# A nanobody against a helical face of an ABM domain

A phenylalanine stands out, large and aromatic, on a helical face that is rich in small alanines and glycines. This face and its neighbouring loops form the binding site on the target, an ABM domain-containing protein from Hyphomicrobiales.

Target sequence: MITLTATIRCKPGAEDVVRAALVEVGDFAAKNEPRTLSFFVTAGDTPGVFVTHERFADRAAMEAHNAGAGSKGFFAATEGLLAGVDVVTGSEIFPPT

Starting nanobody (VHH): QVQLVESGGGLVQAGGSLRLSCTASGYSISVKIMAWYRQAPGKERELVAAISKKGDTSYADSVKGRFTISRDNTKNTVSLQMDSLKPEDTAVYYCNALILDRSADDLGVFWGQGTQVTVSS

Modelled complex:
Amino acid sequence: MITLTATIRCKPGAEDVVRAALVEVGDFAAKNEPRTLSFFVTAGDTPGVFVTHERFADRAAMEAHNAGAGSKGFFAATEGLLAGVDVVTGSEIFPPT
Amino acid sequence: QVQLVESGGGLVQAGGSLRLSCTASGYSISVKIMAWYRQAPGKERELVAAISKKGDTSYADSVKGRFTISRDNTKNTVSLQMDSLKPEDTAVYYCNALILDRSADDLGVFWGQGTQVTVSS
């Protein structure tokens, strides 16, 4: 299992549009990416911060998602709306594998 | 097959107004996010305004209070009302949309051809 966590920071006033775009990419992944095992997004306690929580069958599945239509569509649709994106990838250590 | 058709550009004096319009058309599409970008000569393309299907909006700081984005979901039309125009608003304005093509199960961004807005002092 490979995990990806992205912290997405919006420019001021872009929060609701970025939220809408994140919902659309999540819905697309759920319907079209069977090797994306989990995809959910939380609104952070700080306004304009969103955190994605993504689980993939393997590294190839993660790379396919990142290169896929949903991910490309998100970044193209939010061009100029984001202040920053930080990504951390890793392997699950709990629960035990 | 997906097309964005823009209208409403032109020449206007500073302090004047223009209304841009853009219609997304295509077979079996769902239009998710619509936006306006602009590009002045020698500058990078920049976001002007965006609107979600639910009507949530975002504006560039330089246009807040002067520009209003709106959409008609039944016609897949986005409009940009531009008031109190300044010479620095002179640019080619591009319509942009995030569209789900249901027939292909494909989510992508589409661009219009652009419309010139010129604001004379």

The structures are computer models, and each effect on binding is predicted from them, not measured. Numbering runs sequentially along each chain and follows no antibody scheme. Every mutation is made in the nanobody and judged against the parent sequence, meaning the best design so far.

## The helical face and its edges

Trial 1 makes I33A in CDR1, where isoleucine packs against the target's Val17 and Ala20. The mutation is predicted to weaken binding greatly, and the model finds no reliable placement for the nanobody. Alanine's single methyl group probably cannot cover the nonpolar patch that isoleucine reaches.

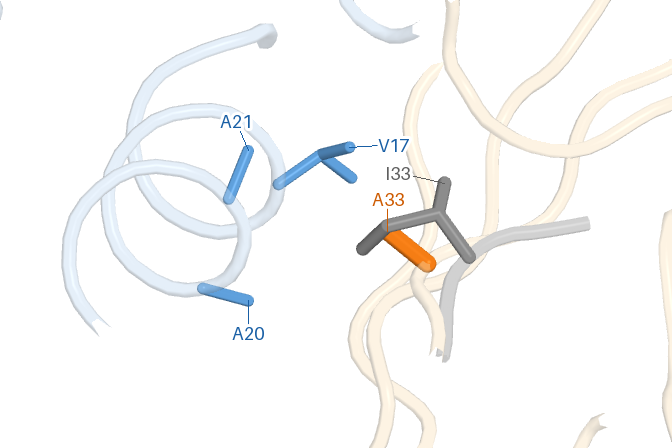
I33A laid onto the parent's pose near Val17, Ala20 and Ala21, with the old side chain gray, the new one orange and target residues blue. In every panel, a dashed line is a polar contact in that particular model; the description keeps to bonds found in a majority of the models.

Trial 2 introduces V109F in CDR3, replacing a valine that rests on the target's Ala76 and Ala77. By the model, this variant is far less likely to bind. Its pose is uncertain, but a plausible reading is that valine already fills the space over these alanines and a ring crowds it.

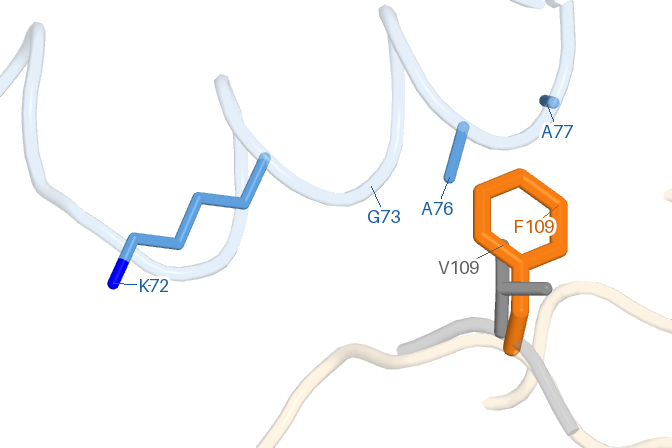
V109F beside the target's Lys72, Gly73, Ala76 and Ala77.

Trial 3 pairs D56N with L107A. Asp56, in CDR2, lies against the target's like-charged Asp16, while Leu107, in CDR3, packs on the prominent phenylalanine, Phe28. Together the mutations are predicted to impair binding severely, and no dependable pose emerges. Lost packing on Phe28 may outweigh any relief of repulsion, though the two effects cannot be separated.

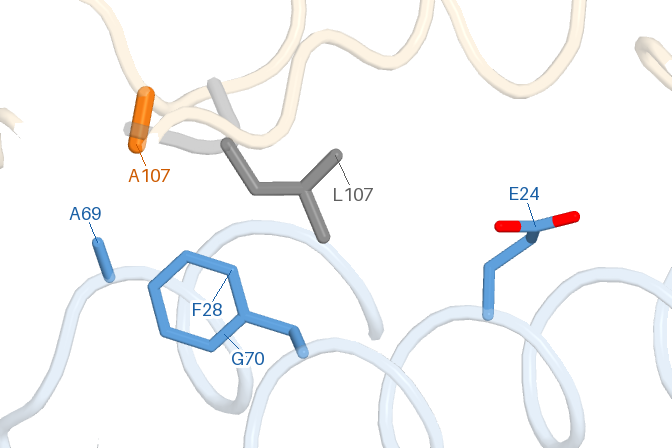
L107A with the target's Glu24, Phe28, Ala69 and Gly70.

Trial 4 changes two CDR2 residues through S52G and D56G. Ser52 only grazes the target's Val17 and Ala20, and Asp56 sits against Asp16. The pair is predicted to weaken binding. Neither glycine keeps a steady contact with the target, so the cost may come from lost surface, a more flexible loop, or both.

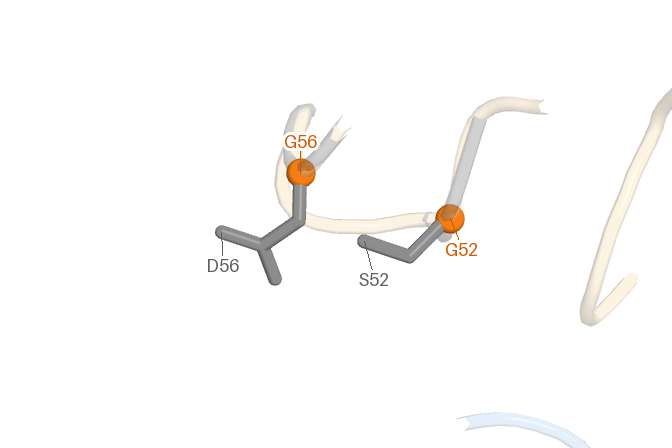
S52G and D56G, with the parent laid onto the new pose and no target residue close enough to draw.

## Around the target's Glu24 and Ala20

Trial 5 tests K32N in CDR1, where lysine packs against the target's Glu24 and forms a salt bridge with it. The change is predicted to impair binding greatly, leaving the complex without a convincing arrangement. Asparagine is short and neutral, so it presumably supplies neither the reach nor the charge of lysine.

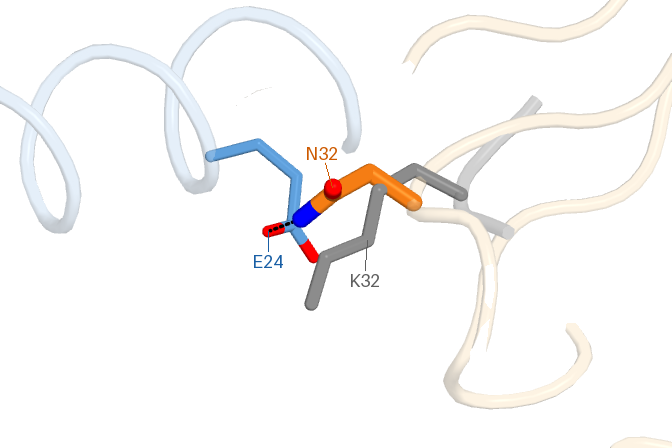
K32N next to the target's Glu24.

Trial 6 returns to the isoleucine over the target's Val17 and Ala20 with I33N. The variant is much less likely to bind, by the model, which cannot settle on a pose. Asparagine is closer to isoleucine in size than alanine is, but its amide is polar. Taken together, the two substitutions suggest that this patch needs both bulk and hydrophobicity.

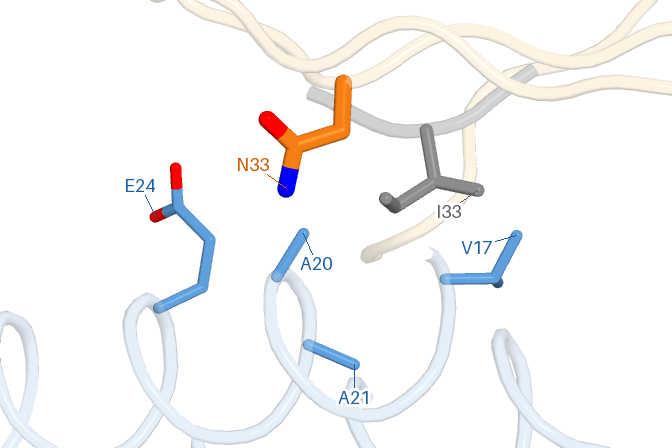
I33N among the target's Val17, Ala20, Ala21 and Glu24.

Trial 7 combines L98Y and D106P in CDR3. Leu98 packs on the target's Gly73 and Ala77, whereas Asp106 just brushes Phe28 and Ala69. This combination is predicted to weaken binding sharply, and it yields no trustworthy geometry. Tyrosine may bury a hydroxyl without a partner, or proline may distort the loop, and either could be responsible.

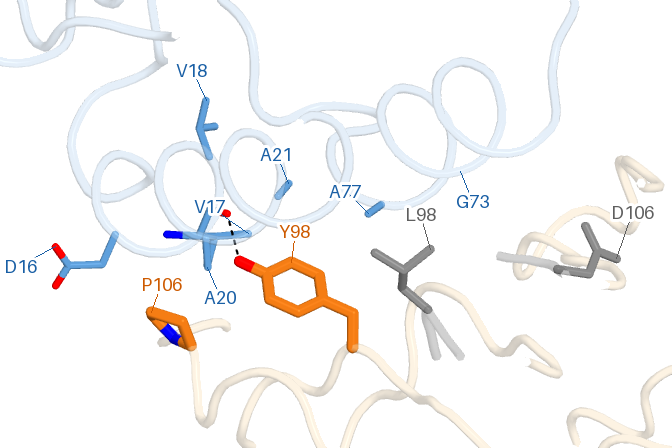
L98Y and D106P, with target residues including Val17, Ala21, Gly73 and Ala77.

Trial 8 uses K32H to replace the lysine that bridges to the target's Glu24. By the model, the nanobody becomes far less likely to bind, and its position on the target is unresolved. Histidine is shorter than lysine and mostly uncharged at neutral pH, which probably makes it a poor partner for the glutamate.

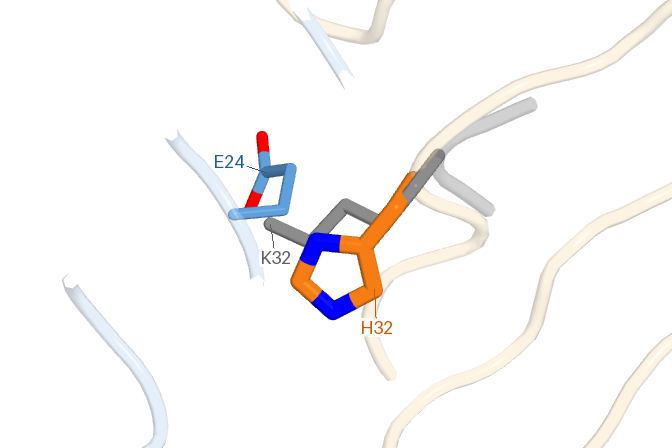
K32H facing the target's Glu24.

## The two ends of the site, Asp16 and Phe28

Trial 9 makes D56R and L107F, altering the aspartate beside the target's Asp16 and the leucine on its Phe28. The mutations are predicted to impair binding. Arg56 does form a salt bridge with Asp16, but it also approaches the target's positive Arg19. Phe107 touches Glu24, Phe28, Ala69 and Gly70 on the target. The new repulsion or an awkward fit of the ring could be the cost, a reminder that added contacts need not improve a design.

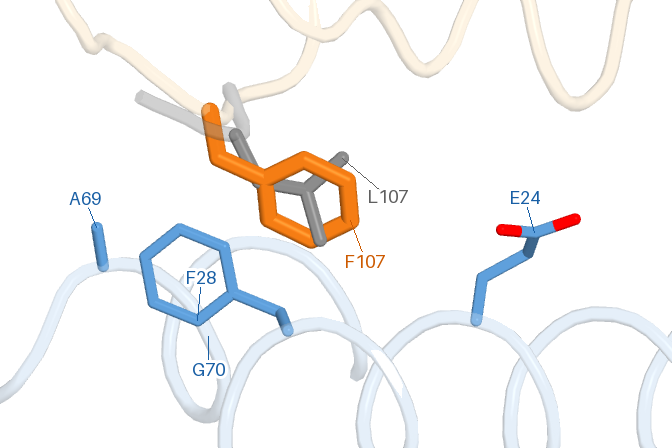
L107F against the target's Glu24, Phe28, Ala69 and Gly70.

Trial 10 tries D105I at a CDR3 aspartate that makes only glancing contact with the target's Phe28 and Asn32. Predicted binding is essentially unchanged. Isoleucine packs on both residues, but perhaps this spot is too peripheral for that to matter. The parent sequence keeps Asp105.

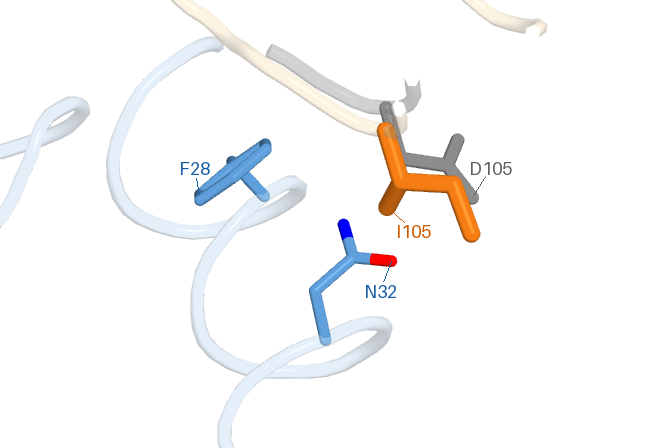
D105I near the target's Phe28 and Asn32.

Trial 11 joins S58N to D106I. Ser58, in CDR2, hydrogen-bonds to the backbone of the target's Gly13 and packs on Ala14, while Asp106 skims Phe28 and Ala69. The double mutant is far less likely to bind, by the model, and has no well-defined pose. Asparagine may be too long to preserve serine's hydrogen bond, although D106I could also contribute.

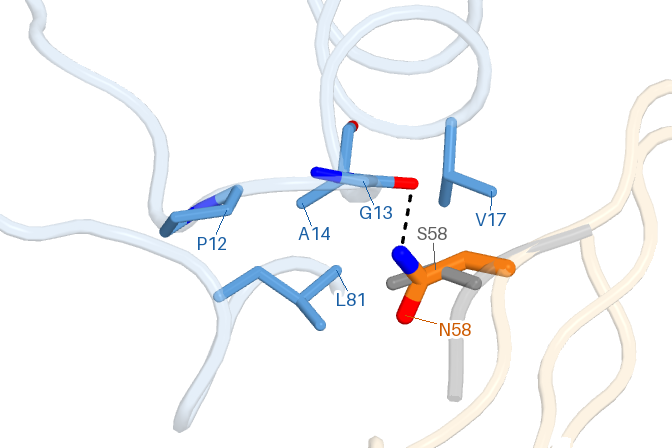
S58N with the target's Pro12, Gly13, Ala14, Val17 and Leu81.

## Between and along the helices

Trial 12 brings together L98F and D106T. The leucine lies on the target's Gly73 and Ala77, and the aspartate lightly touches Phe28 and Ala69. This pair is predicted to strengthen binding, and both mutations enter the parent sequence.

Phe98 keeps the old contacts and adds the target's Ala21 and Phe74, spanning two helices. Thr106 remains marginal, and the nanobody's Leu107 gains packing on Glu24. Small target side chains probably leave room for a ring at position 98. The contacts point to Phe98 as the source of the gain, but neither mutation is tested alone. The contrast with trial 7 could likewise reflect either tyrosine's hydroxyl or the accompanying proline.

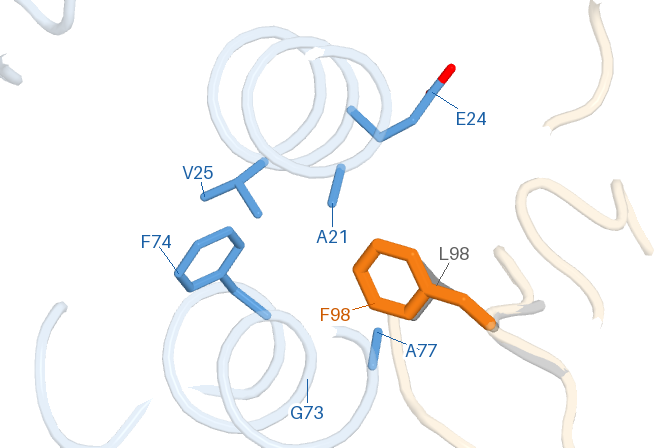
L98F among the target's Ala21, Glu24, Val25, Gly73, Phe74 and Ala77.

Trial 13 applies L107Q to a leucine that now packs on the target's Glu24, Val25 and Phe28. The substitution is predicted to weaken binding substantially, and the model cannot place the variant reliably. Glutamine likely puts a polar group where nonpolar packing is needed. The earlier alanine and phenylalanine variants are consistent with a preference for leucine's size too, though each carries a second mutation.

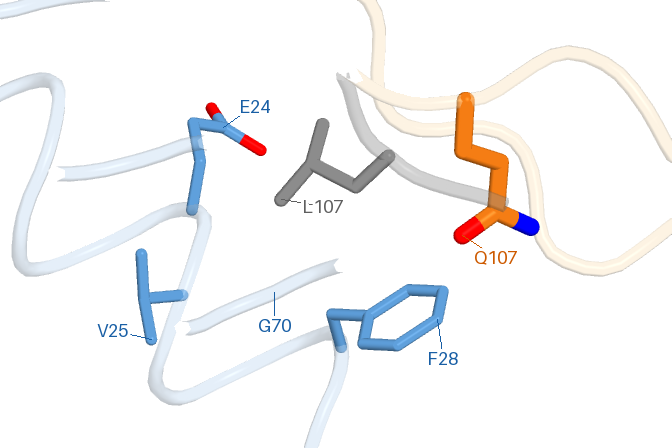
L107Q laid onto the parent's pose, near the target's Glu24, Val25, Phe28 and Gly70.

Trial 14 makes K32R, keeping a positive charge where lysine pairs with the target's Glu24. The swap is predicted to impair binding greatly. Arginine still packs on Glu24 and forms the salt bridge, so the contacts do not explain the result. With asparagine and histidine also faring badly, the position seems to need lysine's particular shape as well as its charge.

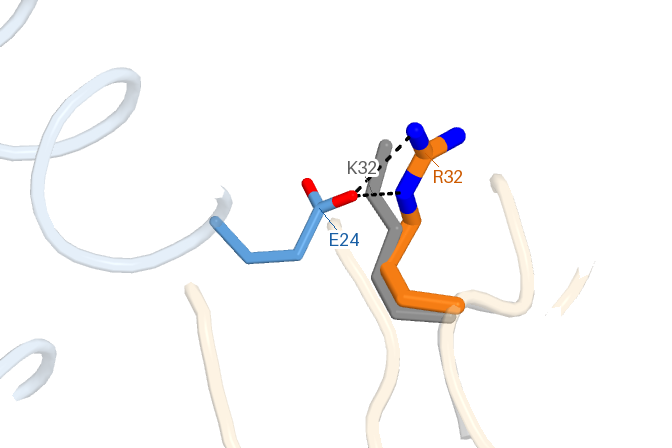
K32R beside the target's Glu24.

Trial 15 introduces S52T in CDR2, where serine makes only slight contact with the target's Ala20. By the model, the variant is more likely to bind, and Thr52 joins the parent sequence. It packs on both Val17 and Ala20. Threonine's extra methyl group probably extends the nonpolar cover supplied by the nanobody's Ile33, a reading that also fits the loss of contact with glycine in trial 4.

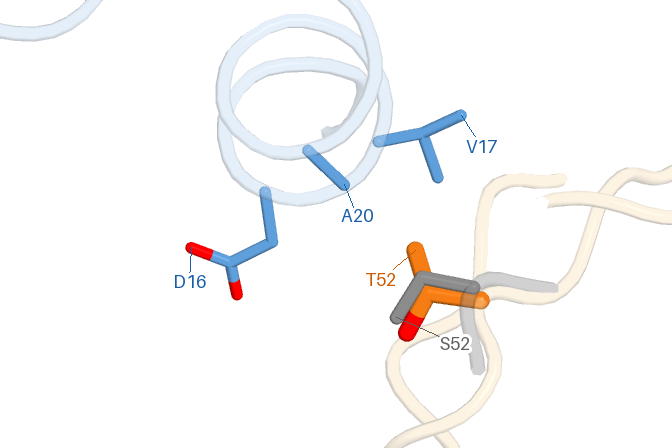
S52T with the target's Asp16, Val17 and Ala20.

## The rim of the site

Trial 16 combines D105N and V109Y. Asp105 grazes the target's Phe28 and Asn32, and Val109 sits on Ala76 and Ala77. The mutations are predicted to weaken binding severely, with no credible pose resulting. Since position 105 tolerates isoleucine and position 109 fares badly with phenylalanine alone, crowding by tyrosine is the likelier cause, though it is not isolated here.

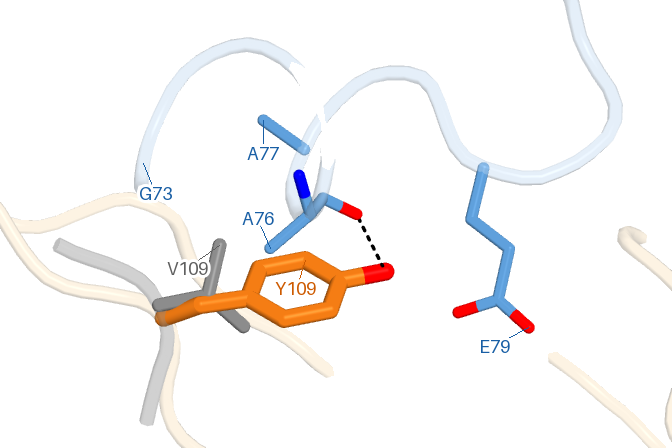
V109Y near the target's Gly73, Ala76, Ala77 and Glu79.

Trial 17 makes S58G, removing the side chain of the serine that hydrogen-bonds to the target's Gly13 backbone. This small change is predicted to impair binding greatly. Gly58 hardly meets Gly13, and the nanobody's framework residue Tyr37 loses its packing on the target's Glu79. The hydrogen bond may therefore help to seat the whole nanobody, which would also fit the result with asparagine in trial 11.

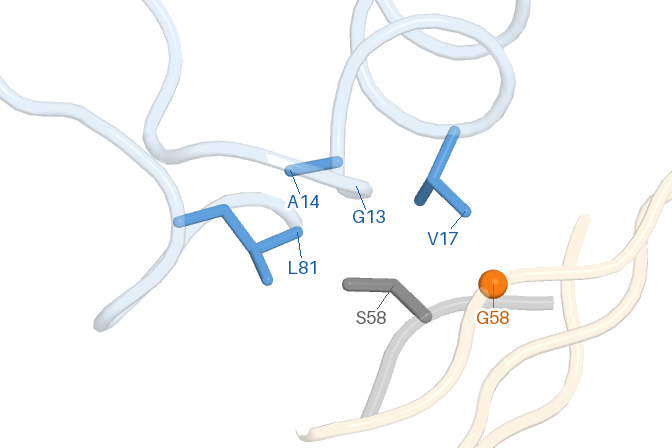
S58G beside the target's Gly13, Ala14, Val17 and Leu81.

## What this target wants from a binder

The best design comes from trial 15 and carries S52T, L98F and D106T. Its interface is modelled with confidence, and it is predicted to bind much more strongly than the starting nanobody.

Final sequence: QVQLVESGGGLVQAGGSLRLSCTASGYSISVKIMAWYRQAPGKERELVAAITKKGDTSYADSVKGRFTISRDNTKNTVSLQMDSLKPEDTAVYYCNAFILDRSADTLGVFWGQGTQVTVSS

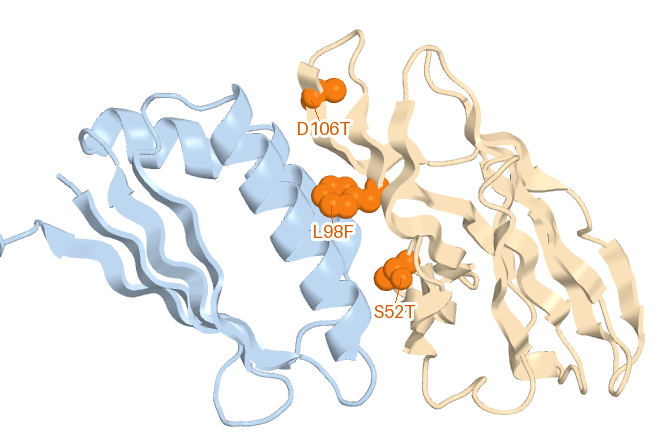
The whole final complex, with the target pale blue, the nanobody pale orange and the side chains that differ from the start as orange spheres.

The predictions favor closely fitted nonpolar side chains over the target's helices. The nanobody's Ile33 and Thr52 cover Val17 and Ala20, and its Phe98, introduced alongside Thr106, lies across Ala21, Gly73 and Ala77. Leucines at positions 100 and 107 pack on the target's Phe28, while a compact Val109 suits Ala76 and Ala77.

They also favor two specific polar partners: the nanobody's Lys32 for the target's Glu24, and its Ser58 for the Gly13 backbone. In the framework, Tyr37 and Arg45 engage the target's Glu79 and Leu47 packs on Leu81, although no trial mutates these residues.

The changes to avoid, by the model, are shrinking Ile33, making position 33 or 107 polar, placing a ring at 109, and replacing Lys32 or Ser58. Position 105 appears more forgiving. Asp56 remains next to the target's Asp16 despite their like charges, and because it is only ever changed alongside another residue, the best side chain there is still unknown.